# Docking a Three-Helix Minibinder beside a Trp-Gly-Pro Loop

The most distinctive residue of this site is a tryptophan, the second of a Trp-Trp pair that leads into a Gly-Pro-Arg-Gly-Phe loop. An exposed aromatic beside a proline offers a binder a broad nonpolar surface. The target is an Activator of Hsp90 ATPase homologue 1/2-like C-terminal domain-containing protein from Fodinibius, and the sequence used here may be one domain of it. The binder is a 63-residue minibinder with three helices and a tail.

Target sequence: MTDQTKSNGKEIVIAKTFDTSRQKVWDAWTKPDQIEQWWGPRGFTTRVDEMNFEPGGKWTYVMLDEEENEYPSEGIFKEISEGKRLVTTDEFGNSDNNDNAAPEGLPTGMVTTVDFNGNGDTTSVNISIMHQSVEDREKHEEMGVVDGFNQQLDKLAEYLD

Starting binder sequence: MSLWEMIVRFAKEIIEADSPEERREIRRRYRERLGERRATEVIAFAARFANPYSNLAKPLRKQ

Here is the predicted structure of the unmutated complex.
Amino acid sequence: MTDQTKSNGKEIVIAKTFDTSRQKVWDAWTKPDQIEQWWGPRGFTTRVDEMNFEPGGKWTYVMLDEEENEYPSEGIFKEISEGKRLVTTDEFGNSDNNDNAAPEGLPTGMVTTVDFNGNGDTTSVNISIMHQSVEDREKHEEMGVVDGFNQQLDKLAEYLD
Amino acid sequence: MSLWEMIVRFAKEIIEADSPEERREIRRRYRERLGERRATEVIAFAARFANPYSNLAKPLRKQ
């Protein structure tokens, strides 16, 4: 078992340790050509269409399934602490025409925080997904977020190996 | 079956699949049963909730 998962209230926390330096793990999370090598659950590959890497900057990743169907995702970096922390959200401040609306009952407004803690050639990564309600967190878990994250993190470990 | 129930079921089927061929067949069945638009919506939401930078996806729009 390479992952730890904890749920408390509105939060899901996933932690994983990599046998790789903090700089290499940070680069894998922050360089488009590296993100494309591991991002997404198994069965998907990723193309980075936009990544304005600054607080307030927009990112757009497109996941592609094995038949090359495209599934775009987008968000905003809220905080970037070089080598230490990334905070993202799906809040553009724009909801005109419901392009960002979830189907009724699905989780919305999540804030994801990724913390990187290095110790020589080992890096611990802590991922916090904060939900608007306990109900949203429970739904997100039911949809398989933990399994999807584990698959992505396993792909990352393979990429860094 | 509601949209979110379909998303959960699809995600479980994909997680349990052992090969690209099996995943392709799962996607084909959902497209056949639900039509392209609704199946794409189900697949997109299942894929989105699996990653840390995911945010809400919309069904694919024409270019």

The tryptophan is the target's Trp39. Around it lie strands carrying Trp59, Tyr71 and Thr88, an acidic stretch at Asp65, Glu66 and Glu67, a loop around Leu106 and Pro107, and helices carrying Lys139, Met143 and Phe149. Structures and outcomes alike are computed, with each predicted complex judged at its interface; nothing here is measured.

## The binder's loop after helix 3

The first candidate carries L56P. When this mutation is introduced into the starting design, binding to the target is predicted to improve. Position 56 sits in the loop after helix 3. The model finds no reliable placement for the starting binder, so Leu56 has no dependable contacts to compare. Pro56 makes only a marginal contact with the target's Asn100, which does not explain the gain. Pro56 is carried forward.

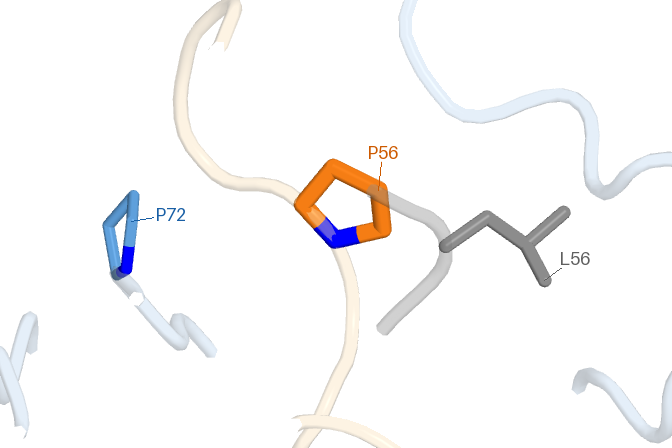
L56P in the binder, with the old side chain gray, the new one orange and the target's Pro72 blue. Only one of the repeated predictions is pictured each time, with dashes for its possible hydrogen bonds; the text counts only contacts that most of the models share.

A50M comes next, near the end of helix 3. It likely makes the candidate a tighter binder than the working design. Ala50 lightly touches the target's Val145, Gly148 and Phe149. Met50 rests against Pro41 and Gly148, and its backbone hydrogen-bonds to Gln152. Elsewhere, the binder's Asn51 gains a hydrogen bond to Tyr61, and Ala57 now contacts Pro72. A longer nonpolar side chain probably covers more of this surface. Met50 joins the working design.

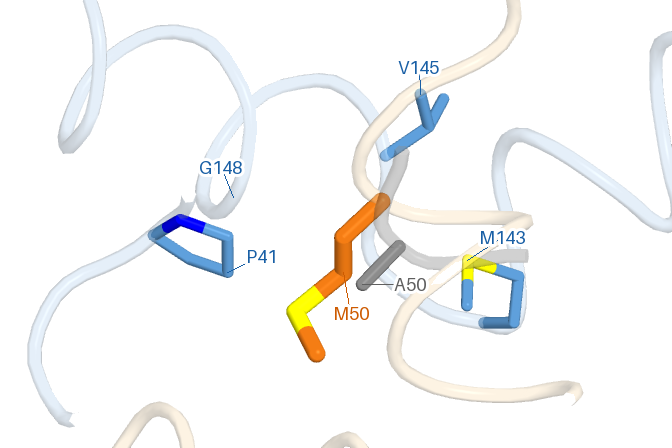
A50M in the binder, with the target's Pro41, Met143, Val145 and Gly148.

The third candidate tests Y53F, in the loop just past helix 3. The mutation is expected to leave affinity for the target about as it is. Tyr53 hydrogen-bonds to the target's Trp29 and lies against Trp39, Trp59 and Thr112. Phe53 loses that hydrogen bond but keeps the three neighbors and adds contact with Trp29, Thr88 and Val114. The wider nonpolar contact may offset the lost polar one. Tyr53 stays.

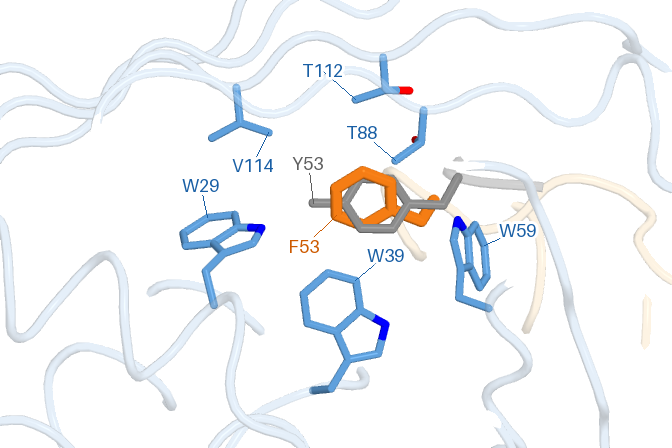
Y53F in the binder, with the target's Trp29, Trp39, Trp59, Thr88, Thr112 and Val114.

## Helix 1 over the target's Leu106 and Met143

W4F changes an aromatic near the start of helix 1. With it in the working design, binding to the target is predicted to improve by a large margin. Trp4 contacts the target's Leu106, Pro107, Lys139 and Met143; Phe4 gives up Pro107 and gains Glu142. Elsewhere, Met50 gains a backbone-to-backbone hydrogen bond with Phe149, Asn55 reaches Glu74 and Pro56 reaches Phe92, while Asn51 loses its bond to Tyr61. The smaller ring may simply fit better here. Phe4 is carried forward.

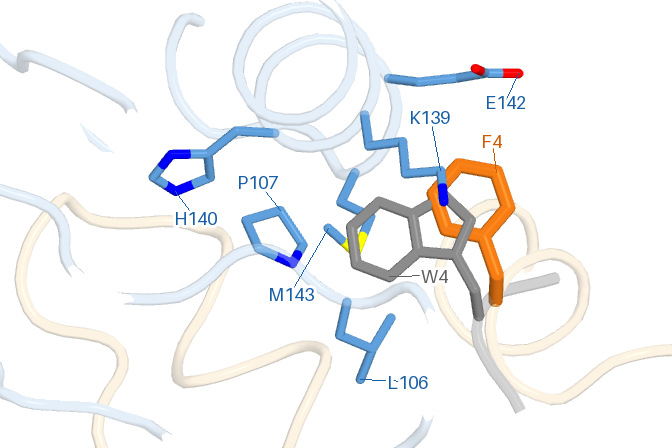
W4F in the binder, with the target's Leu106, Pro107, Lys139, His140, Glu142 and Met143.

The next candidate pairs F4K with P52V, the latter in the loop after helix 3. Together they likely make a much looser binder than the working design. Lys4 keeps Leu106 and touches Gly105, but loses Glu142 and Met143 and sits close to Lys139, which has the same charge. Val52 trades Pro52's contacts with Ile129 and Phe149 for faint ones. The whole pose shifts: Ile7 leaves Met143, Phe45 moves from Leu106 to Ala101 and Ala102, and Met50 loses its bond with Phe149. Charge repulsion at position 4 is a plausible contributor, but the pair cannot be separated. Neither mutation is kept.

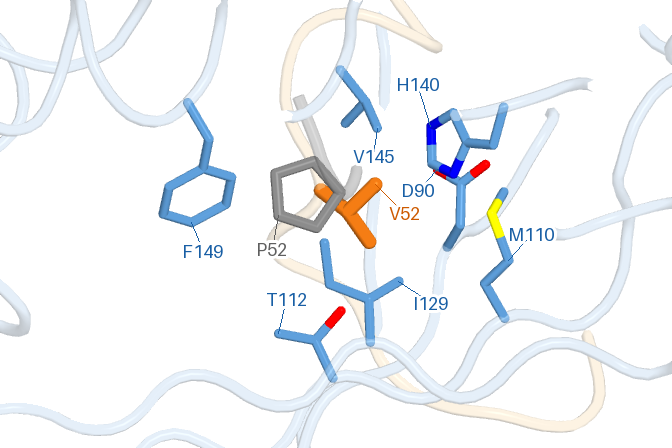
P52V in the binder, with the target's Asp90, Met110, Thr112, Ile129, His140, Val145 and Phe149.

## The tail, the loop and helix 1

K62V lies in the binder's C-terminal tail. It is predicted to leave affinity for the target essentially as is. Neither Lys62 nor Val62 has a steady contact with the target, so little change is unsurprising. The one loss is elsewhere, between Pro56 and the target's Phe92. Lys62 remains.

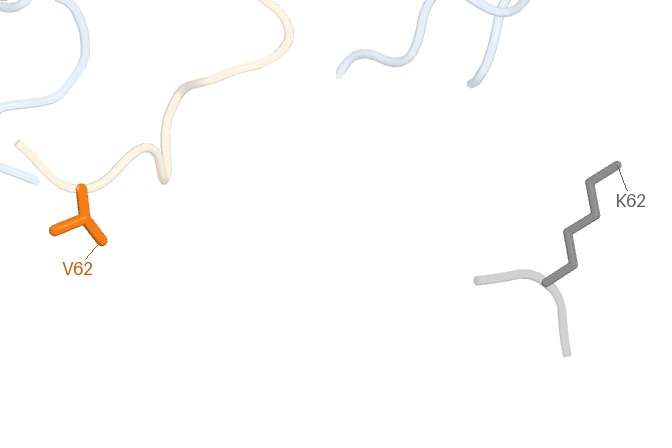
K62V in the binder's tail, where no target residue is close enough to be drawn.

Y53M and P56A are introduced together in the loop. With both in the working design, predicted binding to the target is essentially unchanged. Met53 keeps the target's Trp39, Thr88 and Thr112, loses Trp59, and adds Trp29 and Val114. Ala56 keeps Phe92 and gains contact with Glu74, including a backbone-to-backbone hydrogen bond. Asn51 also gains a hydrogen bond to Gln152, while Asn55 loses its contact with Glu74. These gains and losses may balance, though the pair hides each mutation's share. The working design stands.

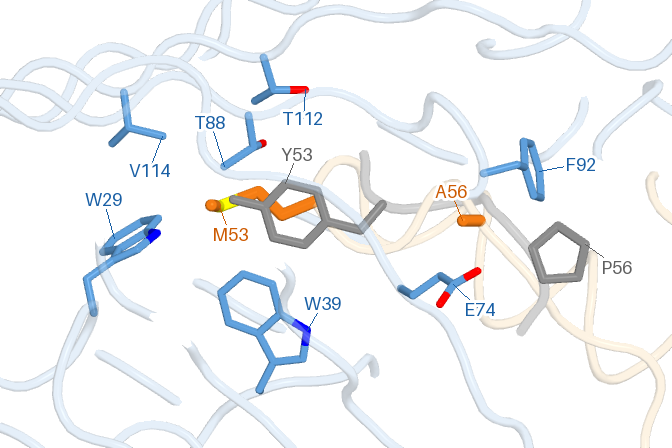
Y53M and P56A in the binder, with the target's Trp29, Trp39, Glu74, Thr88, Phe92, Thr112 and Val114.

F4P returns to helix 1. It likely makes the candidate a far looser binder than the working design. Pro4 keeps Leu106 and touches Pro103, but loses Lys139, Glu142 and Met143. The pose shifts too: Ile7 moves from Met143 to Pro103, Arg24 loses Glu67 and Phe45 loses Leu106, although Val8 gains Lys139 and Ala11 gains Met143. Proline lacks the aromatic ring that covers this patch, which may account for part of the loss. Phe4 stays.

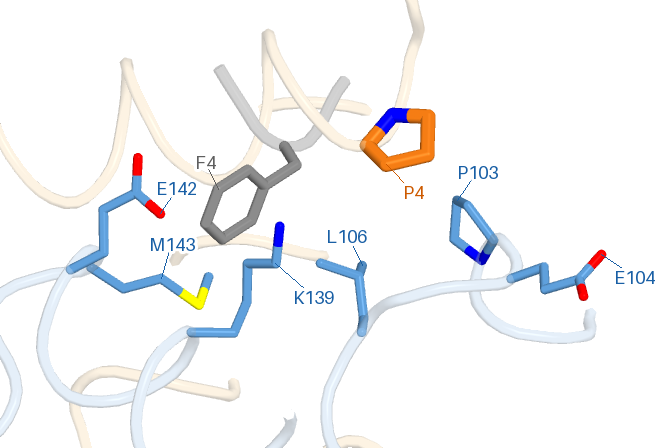
F4P in the binder, with the target's Pro103, Glu104, Leu106, Lys139, Glu142 and Met143.

P52F and Y53R change two neighbors in the loop at once. The pair is expected to leave affinity for the target roughly where it was. Phe52 keeps Phe149 and swaps Ile129 for Trp39. Arg53 gives up Trp39, Trp59, Thr88 and Thr112, and contacts Met110 instead. Around them, Ala47 gains Met63, Met50 gains Gly144 and Asn51 gains a hydrogen bond to Gln152, while Ile15 loses its backbone bond to Gln151. Phe52's contact with Trp39 may compensate for Arg53's departure, but the two are not tested apart. Neither is carried forward.

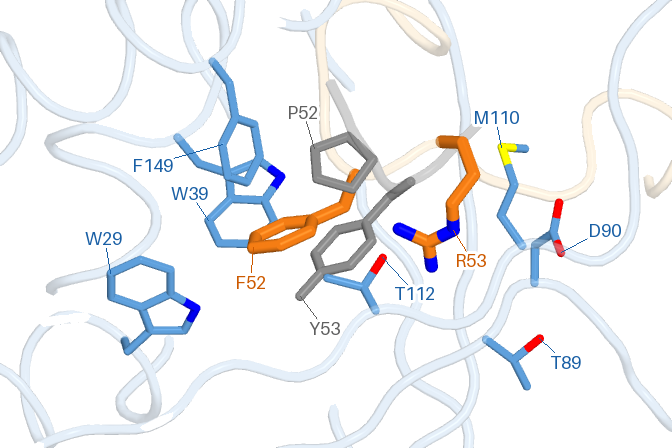
Y53R and P52F in the binder, with the target's Trp29, Trp39, Thr89, Asp90, Met110, Thr112 and Phe149.

## The last turns of helix 3

F49I replaces an aromatic on helix 3. With this mutation in the working design, binding to the target is predicted to weaken greatly. Phe49 lies against the target's Leu106, Pro107, His140 and Met143. Ile49 keeps the last two, along with the backbone hydrogen bond to His140, and adds Val145, but loses Leu106 and Pro107. Arg48 gains a salt bridge with Asp90 while giving up its bond to the backbone of Pro72, and Ala44 loses Tyr71. The smaller, non-aromatic side chain probably leaves the Leu106-Pro107 surface less well covered. Phe49 stays.

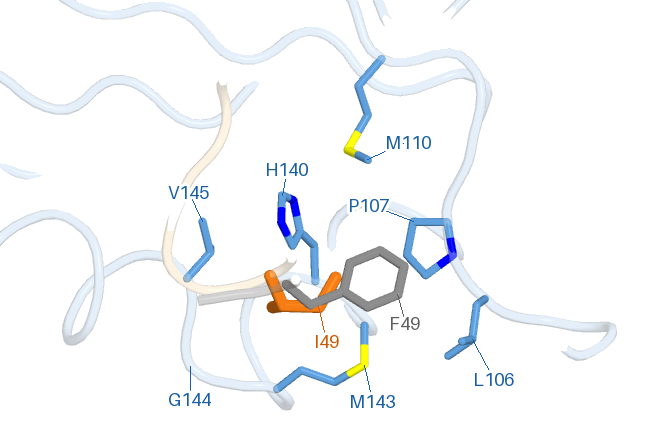
F49I in the binder, with the target's Leu106, Pro107, Met110, His140, Met143, Gly144 and Val145.

M50S alters the next residue along. It likely makes the candidate a looser binder than the working design. Met50 contacts the target's Pro41, Phe44 and Gly148 and shares a backbone-to-backbone hydrogen bond with Phe149. Ser50 keeps Pro41 and Gly148, loses Phe44, and exchanges the Phe149 bond for a backbone one to Gln152. Elsewhere, Ile15 and Arg48 each lose a hydrogen bond, while Asn51 gains one to Tyr61. Serine is short and polar, so it probably covers this nonpolar patch poorly. Met50 remains.

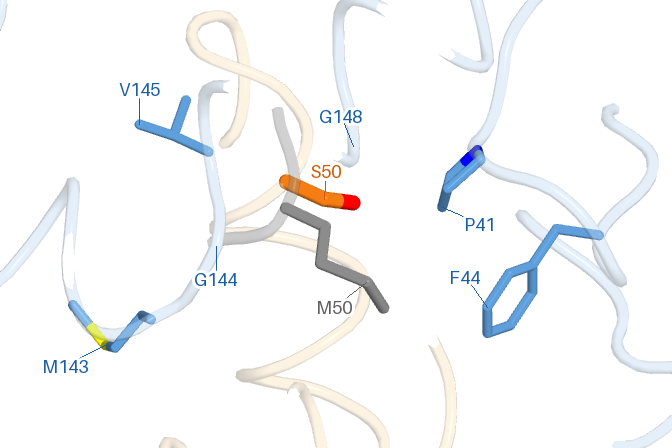
M50S in the binder, with the target's Pro41, Phe44, Met143, Gly144, Val145 and Gly148.

V8I on helix 1 is combined with Y53W in the loop. The pair is predicted to weaken affinity for the target greatly. Ile8 keeps Val8's contacts with Glu142 and Met143. Trp53 keeps Trp39, Trp59 and Thr112, loses Thr88, and gains Trp29 and Val114. Arg48 loses its hydrogen bond to the backbone of Pro72, and Pro56 loses Phe92. These contacts do not explain so large a drop, nor show which mutation matters more. Both are dropped.

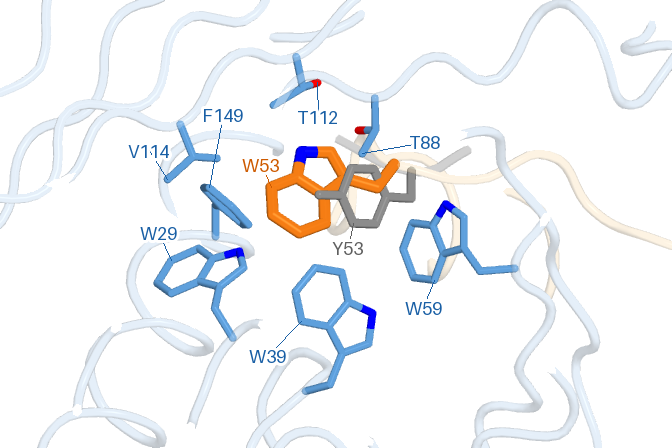
Y53W in the binder, with the target's Trp29, Trp39, Trp59, Thr88, Thr112, Val114 and Phe149.

## The loop along the target's strands, and its junction with helix 3

K58R sits farther along the loop. When it enters the working design, binding to the target is predicted to stay about the same. Lys58 only grazes the target's Asp99 and Asn100, whereas Arg58 forms a salt bridge with Asp99. Meanwhile, Arg48 loses its bond to Pro72's backbone, Asn55 loses Glu74 and Pro56 loses Phe92. Those losses may cancel the new charge pairing. Lys58 stays.

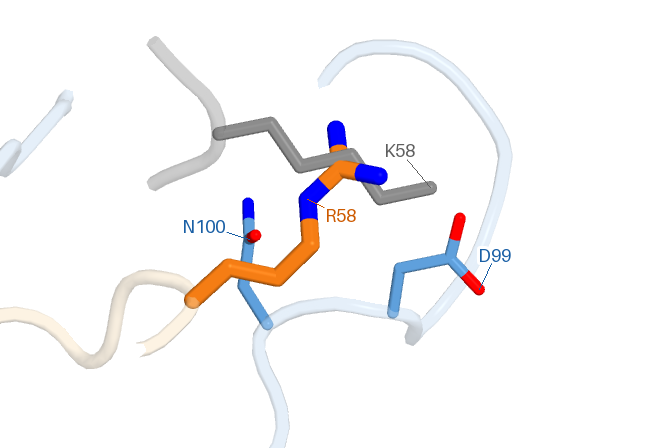
K58R in the binder, with the target's Asp99 and Asn100.

N55V changes a polar loop residue to a nonpolar one. The candidate is likely neither a tighter nor a looser binder than the working design. Val55 retains all of Asn55's listed contacts: the backbone-to-backbone hydrogen bond with the target's Glu74, and packing against Glu74 and Asp90. Nearby, Arg48 exchanges its bond to Pro72's backbone for a salt bridge with Asp90. The unchanged local contacts fit the flat outcome. Asn55 is retained.

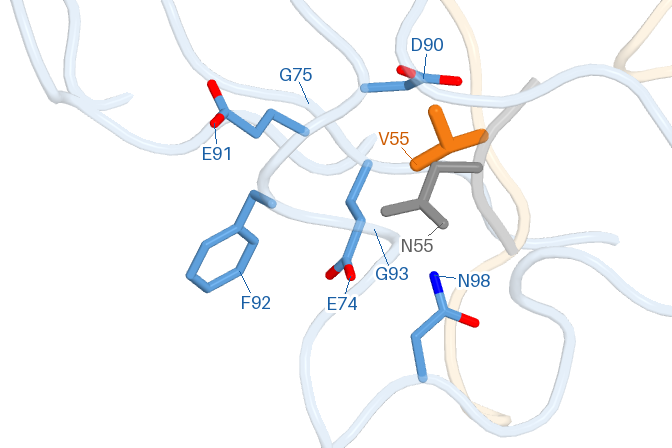
N55V in the binder, with the target's Glu74, Gly75, Asp90, Glu91, Phe92, Gly93 and Asn98.

F49Y, on helix 3, arrives with P52G, in the loop just after it. Together they are predicted to improve affinity for the target. Tyr49 keeps every contact of Phe49, adds Met110, and hydrogen-bonds through its side chain to the backbone of Pro107. Gly52 gives up Ile129 and Phe149 for slight contacts. Phe45 moves from Leu106 to Ala102, Asn51 gains a bond to Gln152 and Tyr53 gains one to Thr88. Tyrosine's added polar group may help, but P52G could contribute too. Both enter the working design.

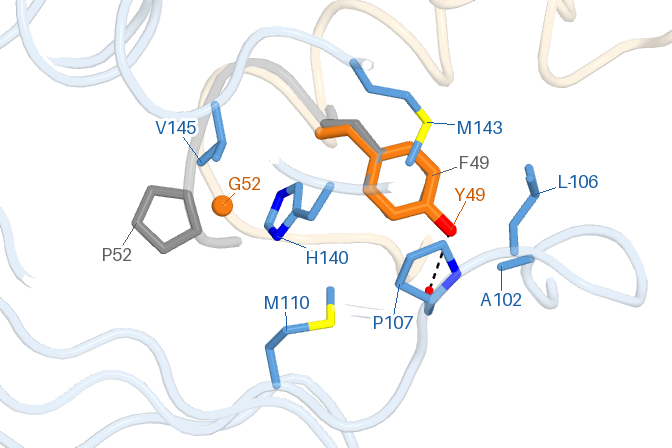
F49Y and P52G in the binder, with the target's Ala102, Leu106, Pro107, Met110, His140, Met143 and Val145.

## Helix 1, the loop and helix 3 revisited

F4V tests a smaller nonpolar side chain on helix 1. With it in the working design, binding to the target is predicted to weaken. Val4 keeps only Leu106, losing Lys139, Glu142 and Met143. Ile7 shifts from Met143 to Leu106, and Ile15 loses Gly144, though Val8 gains Lys139 and Ala11 gains Met143. Valine is probably too small to span the patch that phenylalanine covers. Phe4 stays.

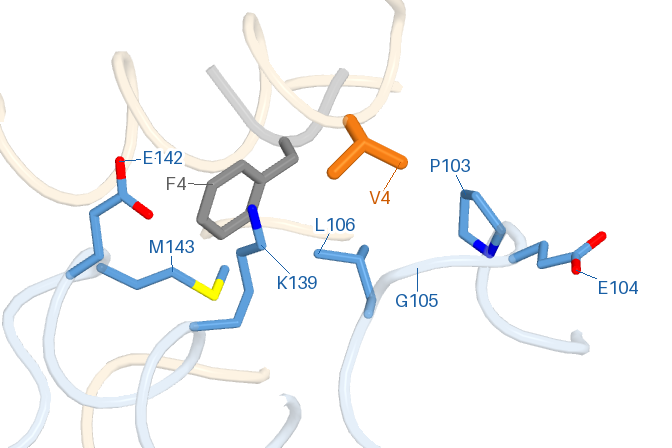
F4V in the binder, with the target's Pro103, Glu104, Gly105, Leu106, Lys139, Glu142 and Met143.

A57L enlarges a small loop residue. It likely leaves the candidate neither tighter nor looser than the working design. Ala57 has a backbone-to-backbone hydrogen bond with the target's Pro72 and contacts Pro72, Ser73 and Glu74. Leu57 loses that bond and Ser73 but gains Thr60. Asn55 also loses its backbone bond with Glu74. Extra nonpolar contact may offset the lost bonds. Ala57 is kept.

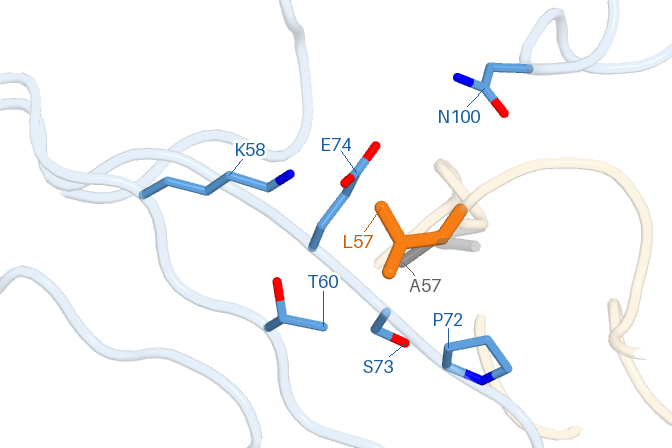
A57L in the binder, with the target's Lys58, Thr60, Pro72, Ser73, Glu74 and Asn100.

A57P places a proline at the same position. It is expected to leave affinity for the target as is. Pro57 keeps Pro72, Ser73 and Glu74 and adds Thr60, but the backbone bond with Pro72 disappears. Again, added nonpolar contact may make up for the missing bond. Ala57 remains.

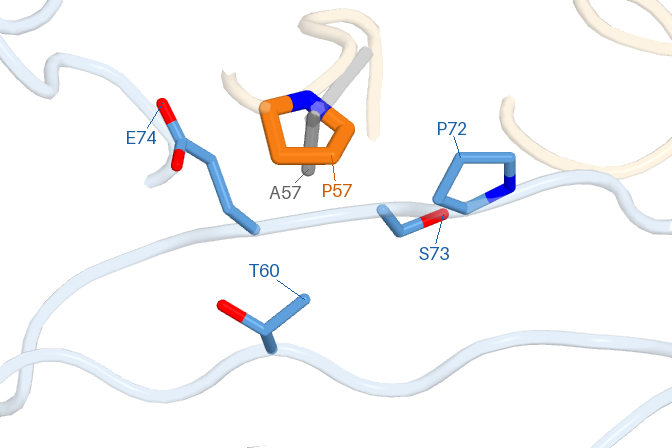
A57P in the binder, with the target's Thr60, Pro72, Ser73 and Glu74.

F45L trims an aromatic on helix 3. With this mutation in the working design, predicted binding to the target is essentially unchanged. Phe45 contacts the target's Ala102 and Pro103; Leu45 keeps only Pro103. Asn51 gains Pro41 and Met63, while Met50 loses Pro41 and Tyr53 loses its bond to Thr88. Leucine is still nonpolar, which may be enough at this spot. Phe45 is retained.

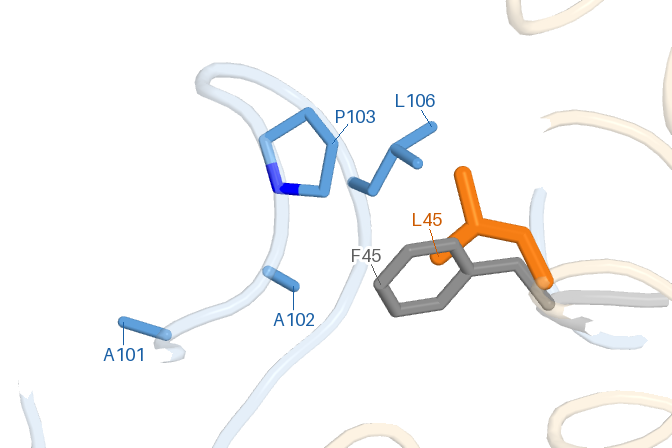
F45L in the binder, with the target's Ala101, Ala102, Pro103 and Leu106.

## The finished complex

The overall best is the working design carrying W4F, F49Y, A50M, P52G and L56P. It is predicted to bind far better than the starting design, and the model is now confident in its interface.

Final binder sequence: MSLFEMIVRFAKEIIEADSPEERREIRRRYRERLGERRATEVIAFAARYMNGYSNPAKPLRKQ

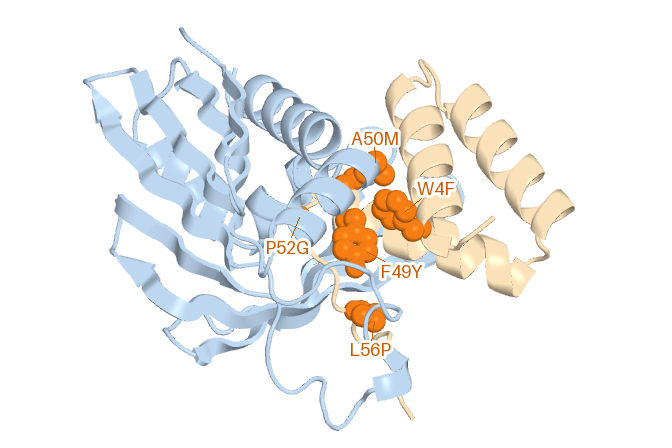
The whole final complex, with the target pale blue, the binder pale orange and the side chains that differ from the start shown as orange spheres.

## What this target wants from a binder

The predictions favor a nonpolar core built from helices 1 and 3. At position 4, facing the target's Leu106, Lys139, Glu142 and Met143, phenylalanine is the best residue tried. Tryptophan, valine and proline all fare worse there, and lysine fares badly in a pair, so a positive charge near Lys139 is best avoided.

Position 49 favors an aromatic against Leu106, Pro107, His140 and Met143. Isoleucine is much worse, while tyrosine adds a hydrogen bond to Pro107's backbone, though its benefit is not separated from that of P52G. Position 50 favors a long nonpolar side chain near Pro41 and Gly148; alanine and serine both do worse.

The loop is more forgiving. Position 53 accepts phenylalanine alone, and methionine or arginine in pairs, beside Trp39; tryptophan appears only in a pair that fares badly, so caution is reasonable. Proline is better than leucine at position 56, for reasons the contacts do not show. Position 52 remains unresolved because it never changes alone. Positions 45, 55, 57, 58 and 62 tolerate the substitutions tried, so new contacts there need not bring a predicted gain.

Helix 2 offers a complementary lesson in charge. In the final model, Arg23, Arg27 and Arg31 form salt bridges within the target's Asp65-Glu66-Glu67 stretch, and Arg24 lies against Glu67. None of these arginines is varied, so their value is an inference, but keeping positive charge there and avoiding negative charge is the sensible choice.